The target was the toxin-antitoxin system HicB family antitoxin from Verrucomicrobiota, possibly one domain of it.

Target sequence: MTRKQIKAQAAHYAKFVEWSDEDQCFIGRCPEIMAGGVHGGDEARVYAELCQAVEEMVGLIHTDGHAMPDPLGKKDFSGKFVLRVEPAMHHRLAAKALAAGESLNSFCVKTLVKA

Starting antibody Fv, numbered sequentially along each chain: VH: QVQLVQSGAEVKKPGASVKVSCKASGYNITKYRIHWVRQAPGQRLEWMGDILANIGYTGYNQKFKGRVTITRDTSASTAYMELSSLRSEDTAVYYCARDGKLSLRSWGQGTLVTVSS VL: DIVMTQSPLSLPVTPGEPASISCRSRQSSLFSSFPNSLAWYLQKPGQSPQLLIYKVSNRYSGVPDRFSGSGSGTDFTLKISRVEAEDVGVYYCFQTFSRPITFGGGTKLEIK

Predicted starting complex, target first:
């Protein structure tokens, strides 16, 4: 694979950085590709190092002749799923959506964005 | 204080199955993976797989895929490892360990499984 | 799979003397280098493994300062500045870059 192909493949894998109280550092994770993570004191730098590490892993998998893991980002997510809640919560959400002048779905989407 | 307490030693015949438990305390089991690692006599440590206790998502070492099943019961704060179709070479000490995200931090005391005729 | 190779396999040491243990990943399979998260474990006789060093060079809580870790890329070293009788056991390096998670073959430290 070329460097450009490696970067394109690596971009499909979900990456995130989180703070670890236990380790007192930021940890960069890519669960689809890496078992553990990279770490550091600067969040932006950890993310950059994580991106590089994932590119290196993509290169390694290819060189070893192994199948590339299917990324979550490559799977067709419809944007539709079932959430089961208690009837009382369902009623409360519907009432709040009505008060806001929104569909239940639109109201829930706005709430979920804060997650 | 984080503690992992495993079930007691087992003696099994070839072809049987064994299920080892690992009861966790001192932390929220749903926040971390539990890993299973074995050590045959005189051999290196060998990772078998892990489970994210929250949703039951597992990863397995391909060497054991098809024979190892890792499960959990979050209400009991317990993870389980079941190894089927046992052979004499499966004689080992089996450990559980809590993922520290960069390392395996807390280890259980180990469970000796002996497979003999 | 990432193969971790340790040397030496056996390390007899006189008390008070230094010790050094090497851990190397398979170079030909890596694009450039490991993530910065290599760990070292000690398994004392009859005990489960215990974490000594994580993040290449960070001592875990309660680990004496005579233990130190260093390295980068594919080559890592655990050093004990002055070996004591309580240091007897098998030392393992540990990687989480790739699944399956792998340990080195171990280095048995013994008192001469």
């Amino acid at each position: 694979m070329t460097r450009k192909q490696i970067k394109a493949q690596a971009a499909h894998y979900a990456k995130f950085v989180e703070w670890s109280d236990e380790d007192q550092c930021f940890i960069g994770r890519c669960p689809e590709i890496m078992a553990g993570g990279v770490h550091g004191g600067d969040e932006a730098r950890v993310y950059a190092e994580l991106c590089q590490a994932v590119e290196e892993m993509v290169g390694l998998i290819h060189t070893d002749g192994h199948a590339m893991p299917d990324p979550l980002g490559k799977k067709d997510f419809s944007g539709k799923f079932v959430l089961r809640v208690e009837p009382a919560m369902h009623h409360r959400l519907a009432a709040k959506a009505l008060a806001a002048g929104e569909s239940l779905n639109s109201f829930c989407v706005k709430t979920l964005v804060k997650a | 204080q984080v503690q992992l307490v495993q079930s007691g030693a087992e003696v099994k015949k070839p072809g049987a199955s064994v299920k080892v438990s690992c009861k966790a305390s001192g932390y929220n089991i749903t926040k971390y993976r539990i890993h299973w690692v074995r050590q045959a006599p005189g051999q290196r440590l060998e990772w078998m797989g892990d489970i994210l206790a929250n949703i039951g998502y597992t990863g397995y070492n391909q060497k054991f895929k098809g024979r190892v099943t890792i499960t959990r019961d979050t209400s009991a704060s317990t993870a389980y490892m079941e190894l089927s179709s046992l052979r004499s070479e499966d004689t080992a000490v089996y450990y559980c360990a809590r993922d520290g995200k960069l390392s395996l931090r807390s280890w259980g005391q180990g469970t000796l499984v002996t497979v003999s005729s | 799979d990432i193969v971790m190779t340790q040397s030496p396999l056996s390390l007899p040491v006189t008390p008070g003397e230094p010790a050094s243990i090497s851990c190397r990943s398979r170079q030909s399979s890596l694009f450039s280098s490991f993530p910065n998260s290599l760990a070292w474990y000690l398994q004392k006789p009859g005990q489960s493994p215990q974490l000594l060093i994580y993040k290449v060079s960070n001592r875990y809580s309660g680990v004496p300062d005579r233990f130190s870790g260093s390295g980068s890329g594919t080559d890592f070293t655990l050093k004990i500045s002055r070996v004591e009788a309580e240091d007897v056991g098998v030392y393992y390096c540990f990687q989480t870059f790739s699944r399956p998670i792998t340990f080195g073959g171990g280095t048995k430290l013994e008192i001469k």

All structures and outcomes below came from computational prediction, and binding was never measured.

With heavy-chain K101G, the modelled interaction got stronger, and this candidate became the running best. K101 had formed a salt bridge with target E18, packed against I27 and made a backbone hydrogen bond to R29, whereas glycine only grazed the target. The pose shifted, bringing heavy-chain L52 and Y57 against target P31 and E32. Removing the long side chain may have allowed a better overall fit, outweighing the lost salt bridge.

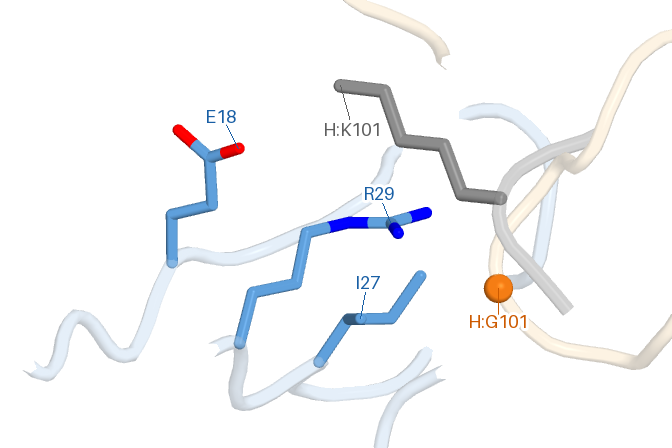
Heavy-chain K101G near target E18, I27 and R29, with the old side chain gray, the new one orange and target residues blue. Here and below, any dashes link polar atoms that lie close in one sampled model; the text counts only contacts that most of the models share.

Light-chain F31L + F97L was superior by the score and was carried forward. Both phenylalanines had rested on the target helix bearing E56 and L60. L31 kept those contacts and added M57, while L97 retained M57 and gained a backbone hydrogen bond with target A35. Heavy-chain G101 also paired with the backbone of target G37. Smaller hydrophobic side chains plausibly let the loops settle closer, although neither replacement was tested alone.

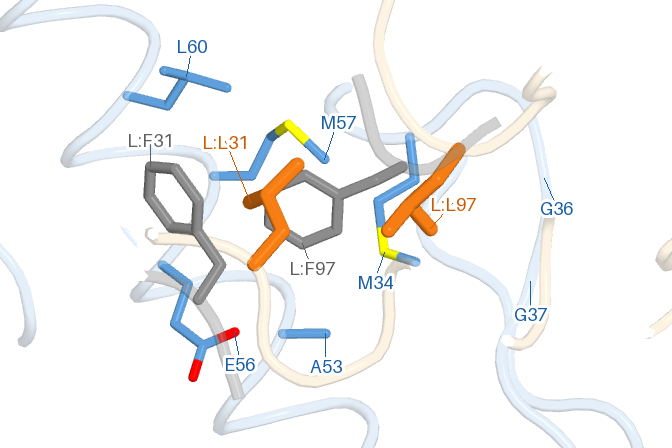
Light-chain F31L + F97L among target M34, G36, G37, A53, E56, M57 and L60.

Heavy-chain Y32N + light-chain T96I left the score essentially level, so the running best stood. Heavy-chain position 32 lay at the edge of the interface with either residue. Light-chain I96 preserved the backbone hydrogen bond to target G36 and added packing on A35 and G36. Heavy-chain D99 gained a salt bridge with target R29, but light-chain N36 lost contact with H39, and the gains and losses may have cancelled.

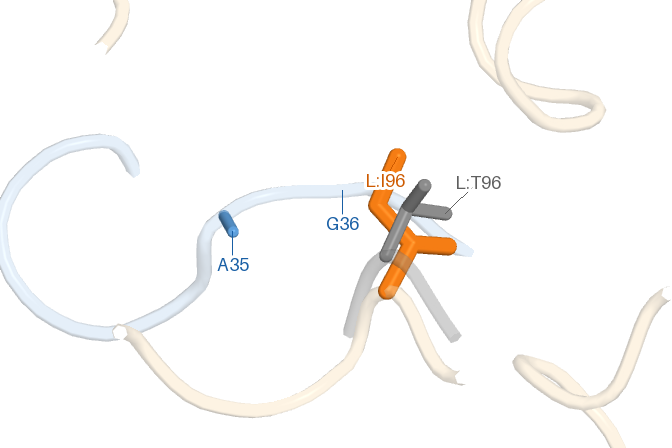
Light-chain T96I beside target A35 and G36.

The modelled interaction was about the same after heavy-chain R105K, which was not kept. Lysine reproduced both of arginine's salt bridges, to target E22 and D23, suggesting that either positive side chain could serve this acidic loop.

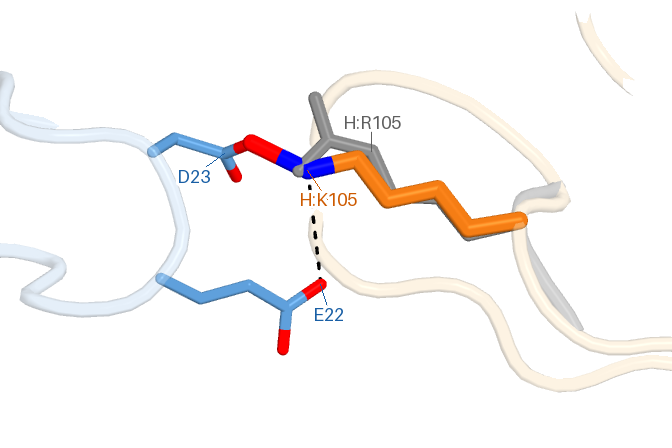
Heavy-chain R105K at target E22 and D23, with the earlier binder superimposed on the new pose.

Light-chain S98A likewise made little difference to the score and was set aside. Serine had packed against target M57, which alanine only brushed. Neither that contact nor the hydroxyl group appeared to contribute much.

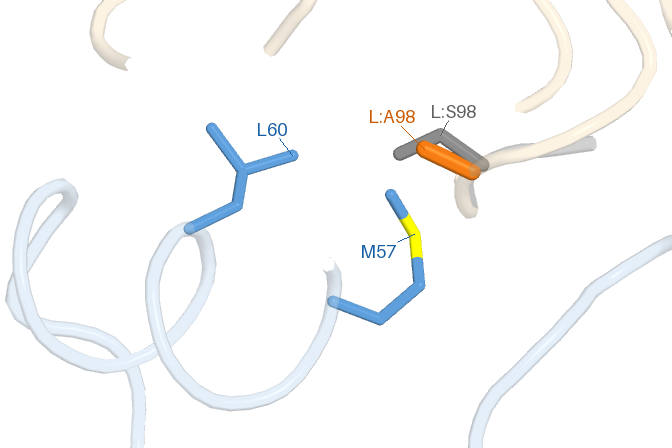
Light-chain S98A near target M57 and L60.

Light-chain S29Y + N36K + T96I strengthened the modelled interaction and became the running best. S29 had made no persistent contact, whereas tyrosine lay across target E56, G59 and L60. K36 kept asparagine's packing on target H39, adding a hydrogen bond to its backbone and a salt bridge with E49. I96 again packed on target G36. Wider coverage of the helix and the new charge pair were both plausible contributors, but their effects could not be separated.

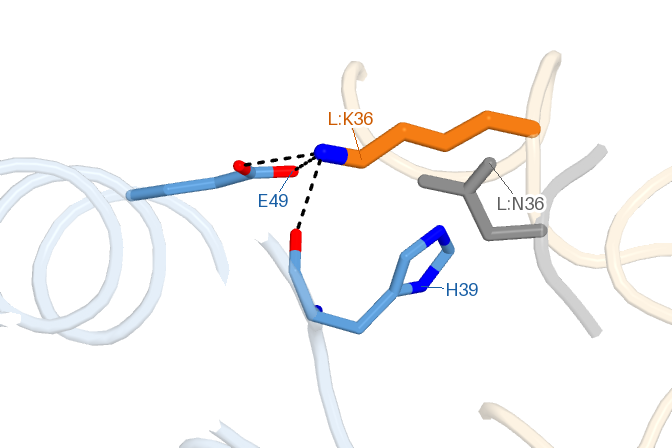
Light-chain N36K with target H39 and E49.

Heavy-chain R105T + light-chain L31M + S32T + S98R was far inferior by the score and was discarded. No reliable pose emerged, so the new contacts could not be read. Previously, heavy-chain R105 had paired with target E22 and D23, light-chain S32 had hydrogen-bonded to E56, and light-chain L31 and S98 had packed on M57. Losing the salt bridges or crowding M57 with arginine could have been responsible.

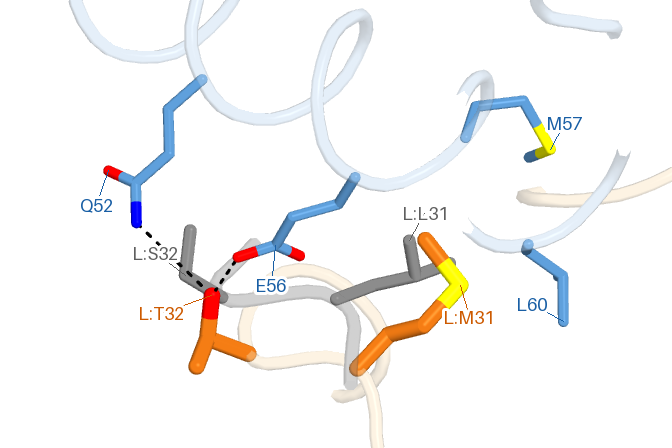
Light-chain L31M + S32T near target Q52, E56, M57 and L60.

After light-chain K36V + R99Y, the modelled interaction got much weaker, and the running best was retained. Short, uncharged valine barely reached target H39 and gave up lysine's hydrogen bond and its salt bridge with E49. Y99 extended arginine's packing on target A35 to M34. The lost polar contacts offered the simplest explanation, though the tyrosine may also have played a part.

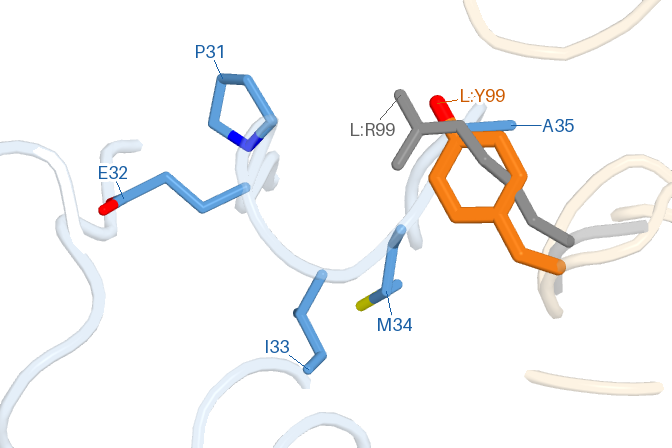
Light-chain R99Y beside target P31, E32, I33, M34 and A35.

The candidate with heavy-chain L52G + light-chain Y29F was inferior by the score and was dropped. Leucine had packed on target P31 and tyrosine on E56, G59 and L60, but neither new residue held a lasting contact. Glycine had no side chain to reach P31. Why phenylalanine left the helix was unclear, since Y29 had shown only packing contacts.

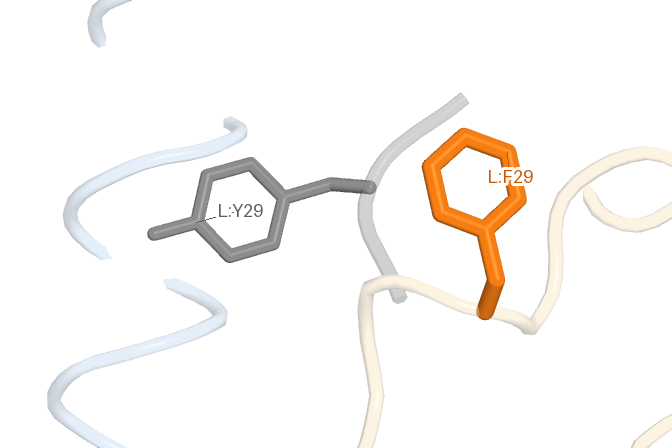
Light-chain Y29F, with the earlier binder superimposed on the new pose and no target residue close enough to draw.

Heavy-chain G56N had no clear effect on the modelled interaction and was not adopted. Glycine had made no regular contact and asparagine merely skimmed target K75, consistent with a peripheral position.

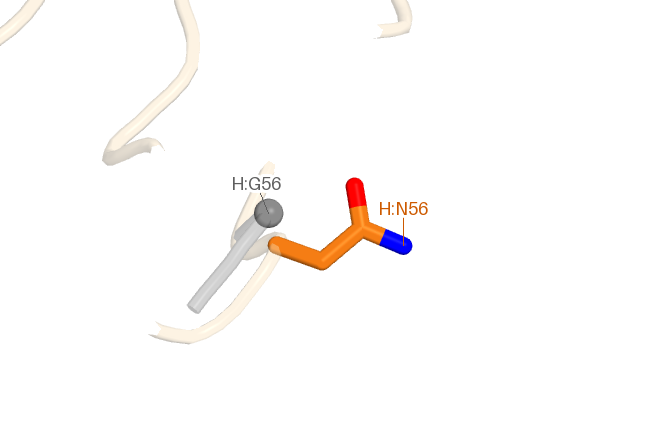
Heavy-chain G56N, with no target residue close enough to draw.

By the score, heavy-chain R33P + light-chain L31I was superior, and it became the running best. R33 had only lightly touched target P31, M34 and A35, whereas proline packed against R29. Removing a positive charge near that target arginine may have helped. I31 covered the same target residues as leucine, E56, M57 and L60. Light-chain R99 also gained a hydrogen bond to the backbone of target M34.

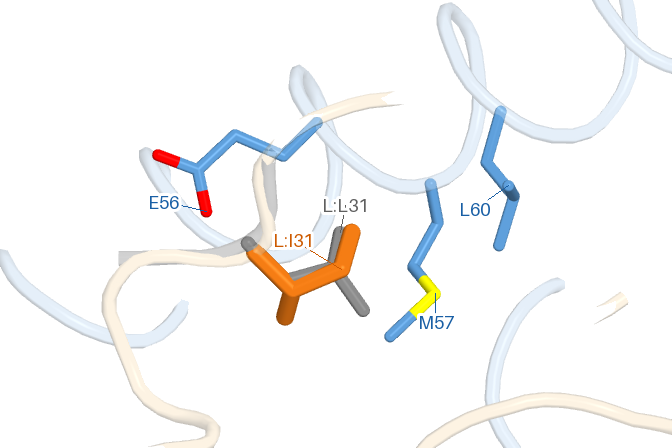
Light-chain L31I against target E56, M57 and L60.

The modelled interaction got stronger with heavy-chain L52H + G100T + light-chain S32K + S98A, and all four replacements were carried forward. In the heavy chain, H52 kept leucine's packing on target P31, and T100 made a backbone hydrogen bond to R29, which glycine had barely contacted. In the light chain, K32 kept the backbone hydrogen bond to target E56 but lost serine's other one, and A98 again loosened contact with M57. Heavy-chain I55 and Y57 gained packing on target P31, and I55 also on F16. This broader hydrophobic contact may have outweighed light-chain K36 leaving target H39.

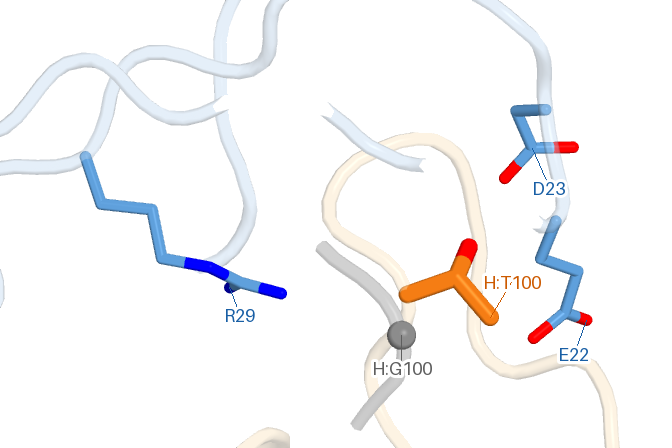
Heavy-chain G100T near target E22, D23 and R29.

Heavy-chain L102F + light-chain S28T + I31L scored about even with the running best, which remained in place. Heavy-chain F102 kept leucine's contacts with target D23 and H39 but lost I27. Light-chain T28 hydrogen-bonded to target D64 as serine had, and L31 held E56 and L60 but lost M57. New contacts elsewhere, including a hydrogen bond from heavy-chain Y32 to target S20, may have compensated.

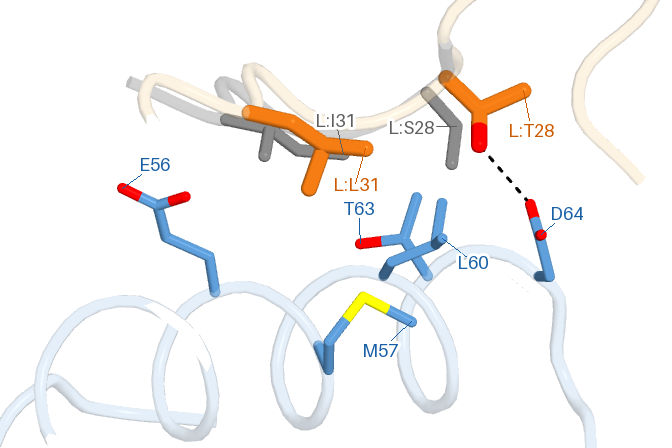
Light-chain S28T + I31L along target E56, M57, L60, T63 and D64.

Heavy-chain T100Q + light-chain R99Y weakened the modelled interaction and was not kept. Q100 exchanged threonine's backbone hydrogen bond to target R29 for a hydrogen bond to D23, while nearby heavy-chain L102 lost its packing on D23 and I27. Y99 preserved arginine's hydrogen bonds to the backbone of target P31 and M34 and added packing on I33, M34 and A35. Disturbance of the heavy-chain loop was a possible cause, although R99Y had now appeared in two inferior candidates.

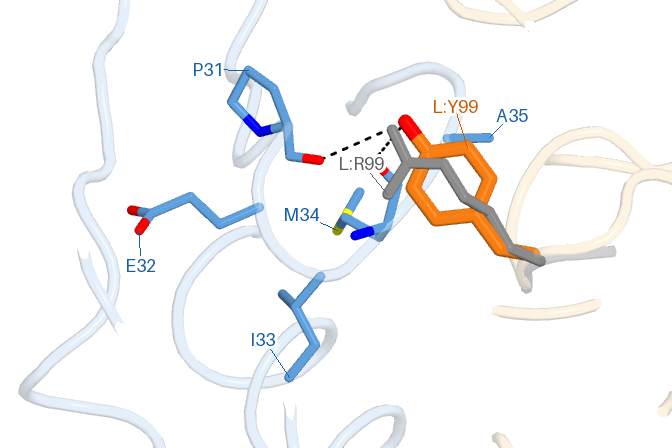
Light-chain R99Y alongside target P31, E32, I33, M34 and A35.

The best candidate overall carried heavy-chain R33P + L52H + G100T + K101G and light-chain S29Y + F31I + S32K + N36K + T96I + F97L + S98A. It was far superior to the start by the score, with a confidently predicted interface.

Final sequence: VH: QVQLVQSGAEVKKPGASVKVSCKASGYNITKYPIHWVRQAPGQRLEWMGDIHANIGYTGYNQKFKGRVTITRDTSASTAYMELSSLRSEDTAVYYCARDTGLSLRSWGQGTLVTVSS VL: DIVMTQSPLSLPVTPGEPASISCRSRQSYLIKSFPKSLAWYLQKPGQSPQLLIYKVSNRYSGVPDRFSGSGSGTDFTLKISRVEAEDVGVYYCFQILARPITFGGGTKLEIK

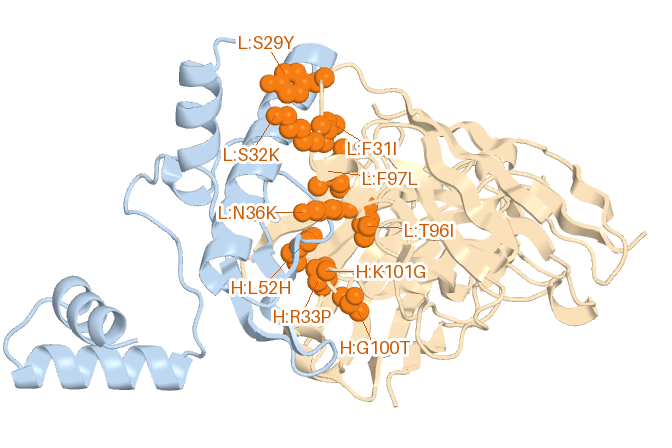
The final complex, with the target pale blue, the binder pale orange and side chains that differ from the start as orange spheres.

The predictions favored covering the target helix at E56, M57 and L60 with tyrosine at light-chain 29 and medium-sized aliphatic residues at 31 and 97. They also favored hydrophobic contact with target P31 through heavy-chain H52, I55 and Y57. Positive side chains suited the target's acidic sites, with heavy-chain R98 at E22, arginine or lysine at heavy-chain 105 between E22 and D23, and light-chain K36 at E49. Backbone hydrogen bonds held target R29, A35 and G37, and glycine was preferred to lysine at heavy-chain 101, the only improvement traced to a single replacement.

The features to avoid all came from combined replacements and were therefore less certain. The predictions disfavored candidates that removed the charge at heavy-chain 105 or light-chain 36, stripped the side chain from heavy-chain 52, placed phenylalanine at light-chain 29, or introduced larger residues such as heavy-chain Q100 and light-chain R98 or Y99.